# Fitting a minibinder to a Streptomyces winged helix protein

A surface rich in leucine, valine and alanine offers a binder plenty of grease but few directional bonds to fix it in place. That is the problem posed by this site on a winged helix DNA-binding protein from Streptomyces, where nonpolar helix faces are interspersed with polar and charged side chains. Every structure here comes from a model, and every effect on binding is predicted from those modelled interfaces, not measured.

Target sequence: MPGGPTSPQLAVLALLAVEQPLDQQTIGERGGFDKSTCGYLIDRMDRAGLIHAAVDPANRRRKLVHLTPEGRSTLDETLPVTRQVEDTMTASLTQSERTELNRLLAKMLTLQGAGSAP

Starting minibinder, 91 residues: DLYIFFKIIFLMARSDDKEILFMIYQLLRDLIEKAIEEAEKKGDKEEVKALKLLLHWVAEFYEFVVSSRGDDDDDDEDDEDEEDEEEEEDD

Folding the sequences together gives this model.
Amino acid sequence: MPGGPTSPQLAVLALLAVEQPLDQQTIGERGGFDKSTCGYLIDRMDRAGLIHAAVDPANRRRKLVHLTPEGRSTLDETLPVTRQVEDTMTASLTQSERTELNRLLAKMLTLQGAGSAP
Amino acid sequence: DLYIFFKIIFLMARSDDKEILFMIYQLLRDLIEKAIEEAEKKGDKEEVKALKLLLHWVAEFYEFVVSSRGDDDDDDEDDEDEEDEEEEEDD
Repeated sequence: MPGGPTSPQLAVLALLAVEQPLDQQTIGERGGFDKSTCGYLIDRMDRAGLIHAAVDPANRRRKLVHLTPEGRSTLDETLPVTRQVEDTMTASLTQSERTELNRLLAKMLTLQGAGSAP
Repeated sequence: DLYIFFKIIFLMARSDDKEILFMIYQLLRDLIEKAIEEAEKKGDKEEVKALKLLLHWVAEFYEFVVSSRGDDDDDDEDDEDEEDEEEEEDD
């Protein structure tokens, strides 16, 4: 898609859609990006208006990242296809099994309680 | 809530073991290819096109993650050392 997000950018948008703000270190840890790559991604996405990033004055190593309405819209353009893949991935599962899989994956990622992680 | 698909993507990306990372990538690839087959059976050409794009994005993300950790070891130890690299007075 012309002007669409790259794969790493899509991953960042997806993380923020579930929980924001996130600091840059947490984004890197959850997305599997090394520190410099994550910084580059965040800077580019901020300049593109997909996110808003601001340094925490009390902790200069902490950059807090918010999803913008434009970033949310960009993510939403890709979600129908992503949902189709998820539906195929879980087609043999009952709804109860889908709920349990979702919970177990979140537990492995420490994302229990969507957006409530300490 | 984060889609199951993305949760698996992030589990792949967070794995320090290249063999496990590759196995999770293979799982995702196989699942997307299965979704493509189902879309083809329905004759939904737009869904097939979109799924093939997603397959490309997953492969691109896998390569990105591998490339960022391709040296196995620390590529630049300075990234995490927290060295006080204040400017040196050269005068």

Each design adds a few swaps to the template, meaning the best binder so far. All swaps are in the binder.

## Position 4 and its surroundings

The first design changes aspartate 1 to leucine, isoleucine 4 to glutamate and alanine 50 to glycine. Asp1 grazes target Val18 and Asn102, and Ala50 meets target Val81. Ile4 lies against the target's Leu101, Asn102 and Leu105, with its backbone hydrogen-bonded to Glu86. Carrying these swaps, the binder is predicted to bind far worse than the template. No reliable complex emerges. A carboxylate among leucines and beside Glu86 is a plausible cause, though glycine could also loosen the binder's third helix.

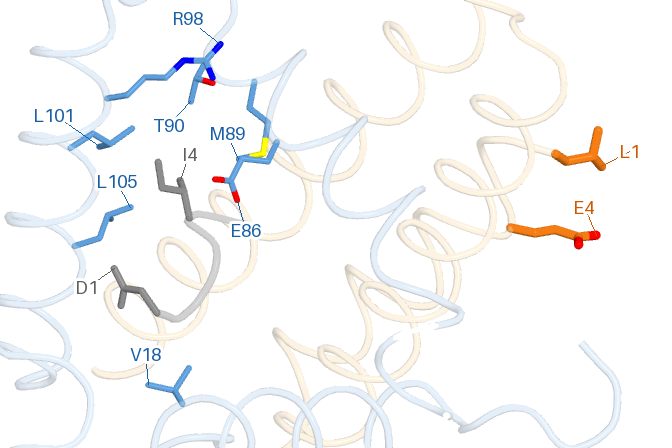
Isoleucine 4 to glutamate and aspartate 1 to leucine, laid onto the earlier pose near target Val18, Glu86 and Leu105, with old side chains gray, new ones orange and target residues blue. The close-ups each come from a single predicted structure, whose polar contacts are dashed; some don't hold up in repeat predictions, and the text doesn't count them.

Next come isoleucine 4 to leucine, at the same patch, and aspartate 30 to asparagine, which has no lasting target contact. For this variant, predicted affinity falls. Its placement is uncertain, so contacts cannot explain why two conservative swaps cost anything.

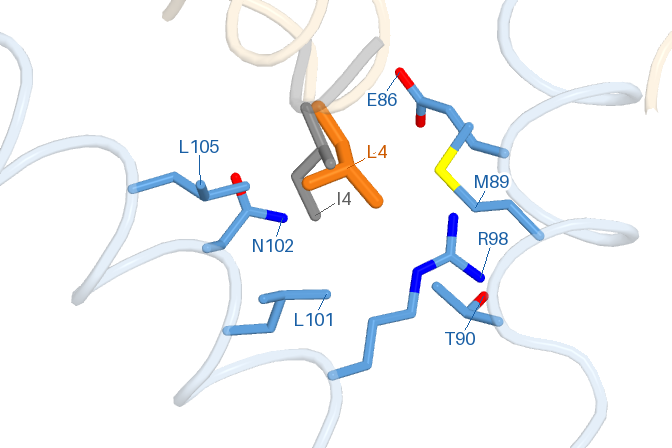
Isoleucine 4 to leucine, beside target Glu86, Leu101 and Leu105.

Another design combines isoleucine 4 to methionine, alanine 50 to lysine and tryptophan 57 to leucine. Alongside the contacts of Ile4 and Ala50, this puts in play Trp57, which touches target Leu10 and Thr78 and hydrogen-bonds to Ser7 through its backbone. If we introduce all three, we expect looser binding. The model again finds no convincing arrangement, and any of the swaps could be responsible.

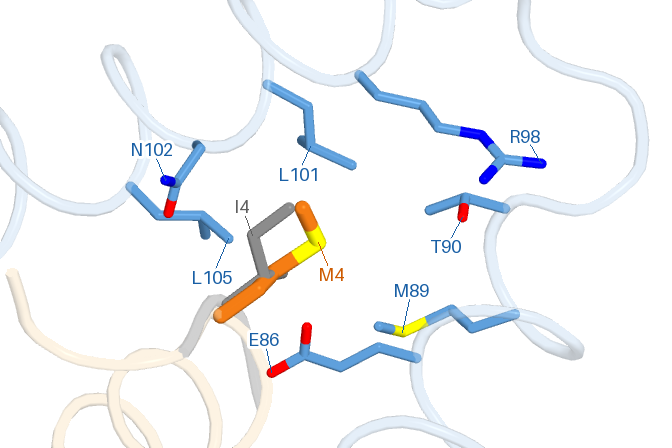
Isoleucine 4 to methionine, near target Met89, Leu101 and Leu105.

## The flanking helices and the aromatic face

Now we change alanine 35 to valine, alanine 50 to serine and serine 68 to glutamine. The alanines meet target Thr88 and Val81, respectively, while Ser68 brushes Gly32, Asp34 and Thr37. Against the target, this form is predicted to perform better than the template. Val35 stays on Thr88, Ser50 adds Pro80, and Gln68 lightly reaches Phe33. Slightly larger side chains may fill out the edges, though binder Tyr3 also gains a hydrogen bond to target Arg72. This design becomes the template.

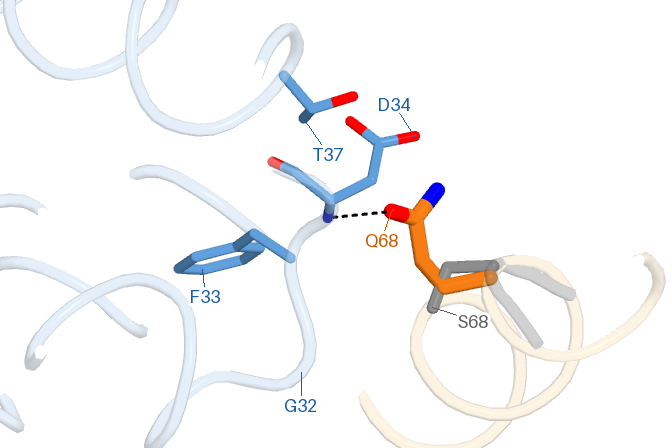
Serine 68 to glutamine, by target Gly32, Phe33, Asp34 and Thr37.

The next pair is lysine 7 to methionine and valine 35 to tyrosine. Lys7 runs along target Val18, Leu105, Ala106 and Leu109 and hydrogen-bonds to Asn102, while Val35 rests on Thr88. With these swaps, the modelled binder binds far worse. Met7 keeps much of the packing but loses the hydrogen bond, Tyr35 still meets Thr88, and the binder shifts position. Either the missing amine or the bulky ring could be responsible.

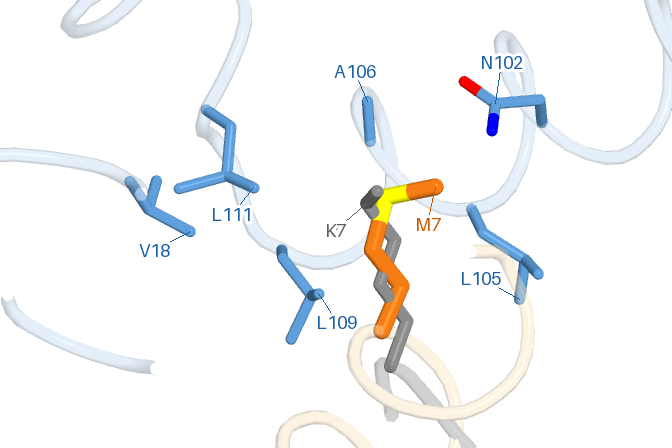
Lysine 7 to methionine, near target Asn102, Leu105, Ala106 and Leu109.

Isoleucine 4 to lysine comes with phenylalanine 10 to leucine. Ile4 sits by target Leu101 and Leu105, and Phe10 covers Ala11, Ala14 and Leu15. Computed affinity drops steeply, and no dependable binding mode appears. Placing a charge in one nonpolar patch while shrinking the cover over another may be too much.

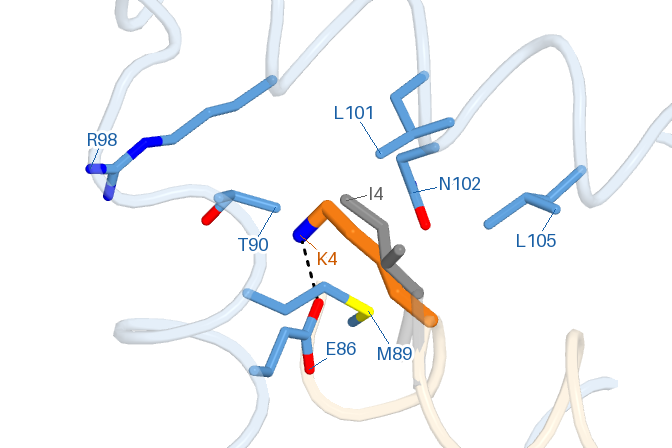
Isoleucine 4 to lysine, among target Glu86, Leu101 and Leu105.

Three rings change together: phenylalanine 6 to methionine, phenylalanine 10 to tyrosine and phenylalanine 64 to methionine. Phe6 touches target Ala14, Val18, Leu75, Leu79 and Thr82, Phe10 lies over Ala11 and Leu15, and Phe64 meets Pro8 and Phe33. The prediction is much looser binding. The complex is poorly defined, perhaps because flexible methionines replace rigid rings.

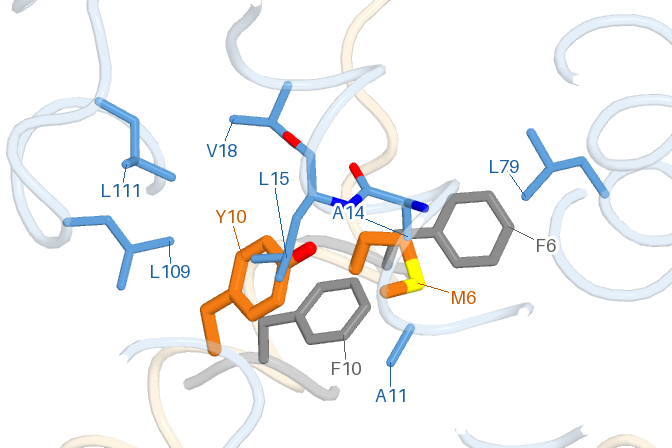
Phenylalanine 10 to tyrosine and phenylalanine 6 to methionine, near target Ala11, Ala14, Leu15 and Leu79.

Further along, we try phenylalanine 61 to methionine and glutamine 68 to aspartate. Phe61 contacts target Ala11 and Gly31, and Gln68 skims the loop around Asp34. This form is predicted to perform worse than the template. Met61 only grazes Ala11, and Asp68 has no persistent contact. Lost ring surface and a negative charge near target Asp34 are both plausible costs.

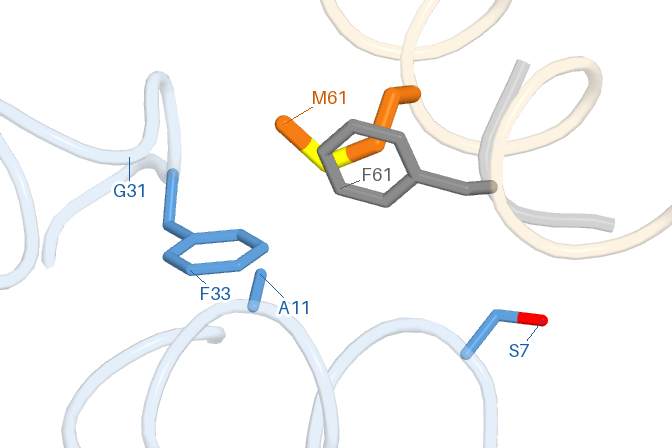
Phenylalanine 61 to methionine, near target Ser7, Ala11, Gly31 and Phe33.

## The binder's N-terminus and first helix

Tyrosine 3 to proline is paired with isoleucine 4 to methionine. Tyr3 touches target Ala17 and Val18 and hydrogen-bonds to Arg72, while Ile4 meets Leu101, Asn102 and Leu105. Carrying both, the binder is predicted to bind better than the template. Pro3 makes only glancing contacts, but Met4 keeps isoleucine's partners and also reaches Met89 and Thr90. Its length may suit this patch, and proline may steady the start of the helix. Since Met4 also appeared in a weaker design, context evidently matters. Both swaps join the template.

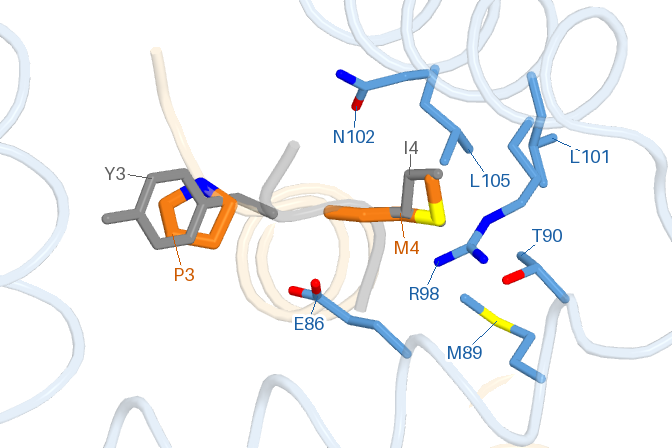
Isoleucine 4 to methionine and tyrosine 3 to proline, near target Glu86, Met89, Thr90 and Leu105.

We then change methionine 4 to isoleucine, phenylalanine 6 to tryptophan and glutamate 47 to lysine. Met4 reaches target Met89 and Thr90, Phe6 now touches Leu10, Ala14 and Leu75, and Glu47 hydrogen-bonds to Gln84. Predicted affinity stays about level. Ile4 gives up the extra reach, Trp6 trades Leu75 for Ala11, and Lys47 touches Gln84 without the bond. The effects may be small or may cancel, and the template stays.

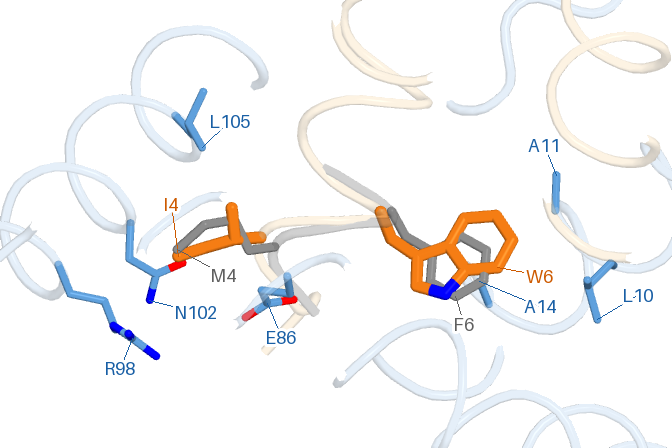
Methionine 4 to isoleucine and phenylalanine 6 to tryptophan, near target Leu10, Ala14, Glu86 and Leu105.

Aspartate 1 to histidine accompanies phenylalanine 64 to glutamine. In this template Asp1 hydrogen-bonds to target Asn102, and Phe64 covers Pro8, Phe33 and Thr37. With both introduced, we expect far looser binding. His1 merely brushes Val18, Gln64 retains only Pro8, and binder Gln68 loses its hold on target Asp34. An amide is probably a poor substitute for a ring against Phe33, though the lost bond to Asn102 may contribute.

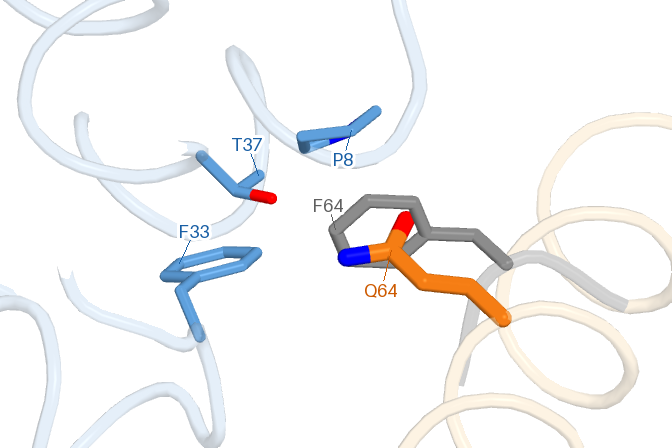
Phenylalanine 64 to glutamine, beside target Pro8, Phe33 and Thr37.

The following design has phenylalanine 6 to lysine, tryptophan 57 to tyrosine and phenylalanine 64 to tyrosine. Phe6 and Trp57 share target Leu10, Trp57 also hydrogen-bonds with Ser7, and Phe64 lies on Pro8 and Phe33. This form performs far worse in the prediction. Lys6 turns to form a salt bridge with target Asp76, Tyr57 moves to Thr78 and Leu79, and Tyr64 stays by Phe33. The new polar contacts apparently cannot repay the disrupted packing around Leu10.

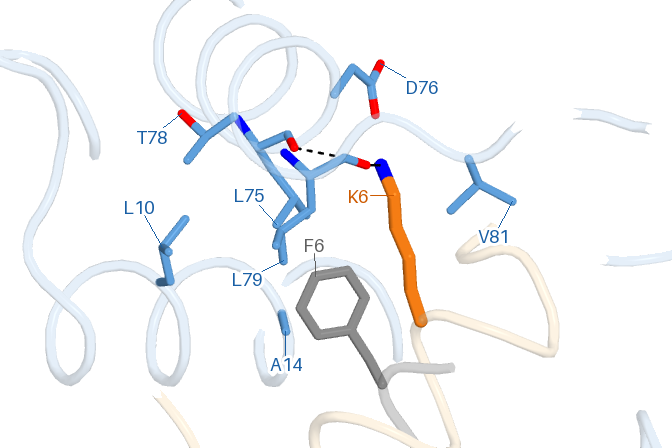
Phenylalanine 6 to lysine, among target Leu10, Leu75, Asp76 and Leu79.

Next are methionine 4 to valine, arginine 14 to glutamine and isoleucine 32 to phenylalanine. Met4 spans its nonpolar patch, and Ile32 meets target Val85. Arg14 lies along target Arg30, Leu109 and Gln112, hydrogen-bonding to the Leu109 backbone. So altered, the binder is predicted to bind far worse. Val4 loses Met89, Thr90, Leu101 and Leu105, Gln14 bonds to the Arg30 backbone instead, and Phe32 remains on Val85. Valine looks too short, although it is not tested alone.

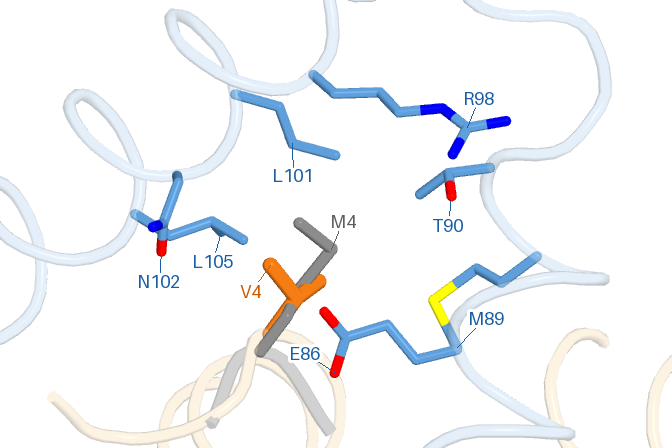
Methionine 4 to valine, near target Met89, Thr90, Leu101 and Leu105.

Proline 3 to arginine comes with arginine 14 to lysine. Pro3 lightly touches target Leu79 and Glu86, while Arg14 bridges Arg30 and Leu109. Computed affinity is essentially unchanged. Arg3 forms a salt bridge with target Glu86 but sits near the like-charged Arg83, and Lys14 keeps only faint contacts. Arg14's hydrogen bond thus seems dispensable, unless the salt bridge compensates. Neither swap is kept.

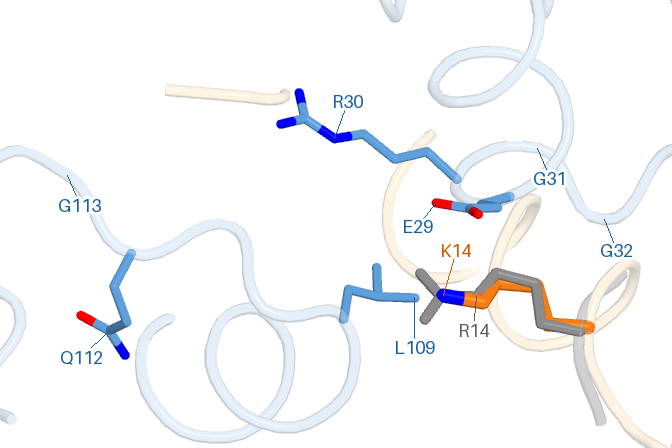
Arginine 14 to lysine, near target Glu29, Arg30, Gly31 and Leu109.

## Binder Phe10 and the rim of the site

Phenylalanine 10 to tyrosine returns, now with leucine 53 to tyrosine. Phe10 rests on target Ala11, Leu15 and Gly31, and Leu53 has no regular partner. If we make both swaps, the model predicts looser binding. Tyr10 keeps those contacts and hydrogen-bonds to the Ala11 backbone, while Tyr53 reaches target Met1. The contacts do not explain the loss, though burying a hydroxyl may cost more than its bond returns.

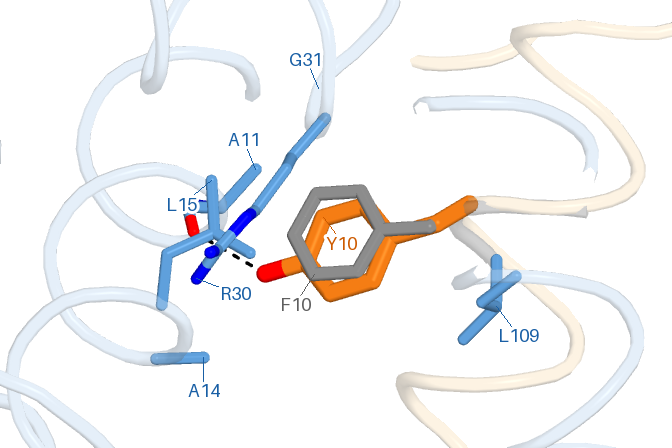
Phenylalanine 10 to tyrosine, by target Ala11, Leu15 and Gly31.

We next change leucine 21 to methionine and glutamate 47 to leucine. Leu21 makes no sustained target contact, and Glu47 hydrogen-bonds to target Gln84. This form is predicted to perform better than the template. Met21 stays clear of the target and Leu47 only skims Gln84, so the contacts offer no explanation. The benefit may lie within the binder's own fold. Both swaps are carried forward.

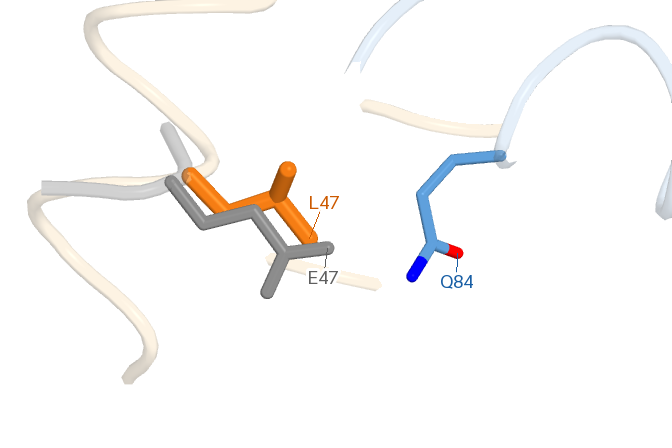
Glutamate 47 to leucine, beside target Gln84.

From there come leucine 47 to lysine and serine 50 to asparagine, at residues that lightly touch target Gln84 and Val81, respectively. Carrying these, the binder is expected to bind worse. Both new side chains sit more firmly against those partners, so more contact is not automatically helpful. Lys47 appeared earlier in a level design, which casts some suspicion on the amide beside nonpolar Val81.

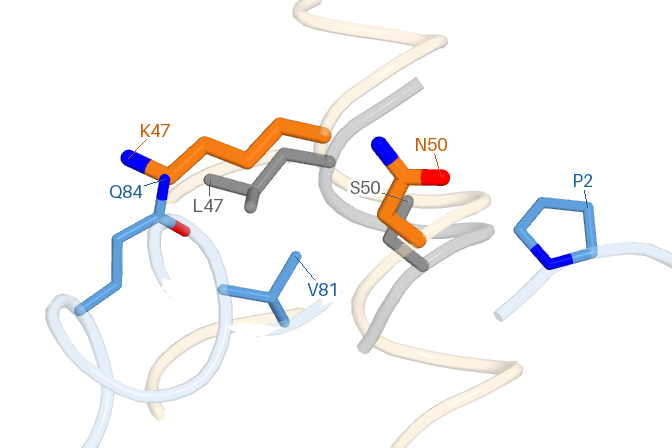
Serine 50 to asparagine and leucine 47 to lysine, near target Pro2, Val81 and Gln84.

Phenylalanine 10 to leucine is now paired with arginine 69 to lysine. Phe10 covers target Ala11, Leu15 and Gly31, while Arg69 has no stable contact. For this variant, predicted affinity falls. Leu10 keeps Leu15 but exchanges Ala11 and Gly31 for Ala14 and Leu109, and Lys69 brushes Gly32. A flat ring probably fits over the small alanine and glycine better than a branched chain does.

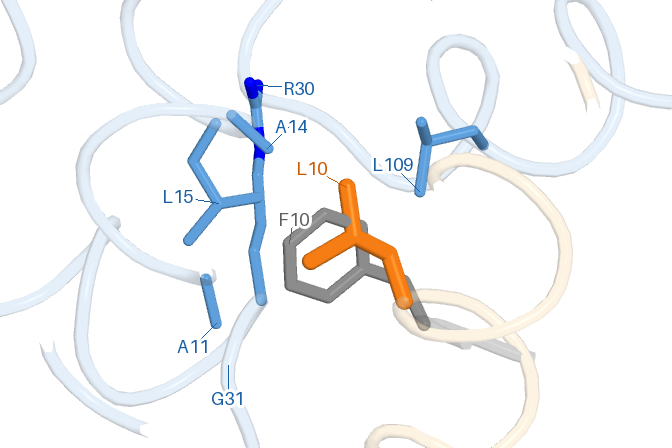
Phenylalanine 10 to leucine, among target Ala11, Ala14, Leu15 and Leu109.

## The assembled interface

The best design overall is the template that gained Met21 and Leu47, and it also carries Pro3, Met4, Val35, Ser50 and Gln68. Its modelled interface is well defined, and it is predicted to bind far better than the starting binder.

Final sequence: DLPMFFKIIFLMARSDDKEIMFMIYQLLRDLIEKVIEEAEKKGDKELVKSLKLLLHWVAEFYEFVVSQRGDDDDDDEDDEDEEDEEEEEDD

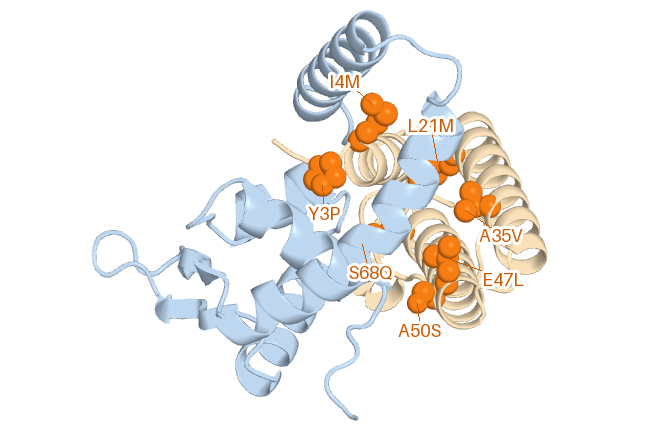
The whole final complex, with the target pale blue, the binder pale orange and side chains that differ from the start as orange spheres.

The predictions favor a largely nonpolar first helix. Binder position 4 suits methionine or isoleucine, with its backbone bonded to target Glu86 and its side chain against Leu101 and Leu105. Position 6 suits a large aromatic over target Leu10 and Ala14, and position 10 favors phenylalanine over Ala11, Leu15 and Gly31. Lysine at position 7 provides both a carbon chain for target Leu105 and Leu109 and an amine for Asn102.

On the third helix, the models favor keeping Trp57, Phe61 and Phe64 against the target's Ser7, Pro8, Leu10 and Phe33. The edges suit modest, uncharged side chains: binder Val35 by target Thr88, Ser50 by Val81 and Gln68 by the Asp34 loop.

Because swaps always came in groups, these preferences are inferences. With that caution, the predictions argue against charges at positions 4 and 6, a short side chain at 4, replacing the aromatic rings with smaller or more polar groups, and an acid facing target Asp34.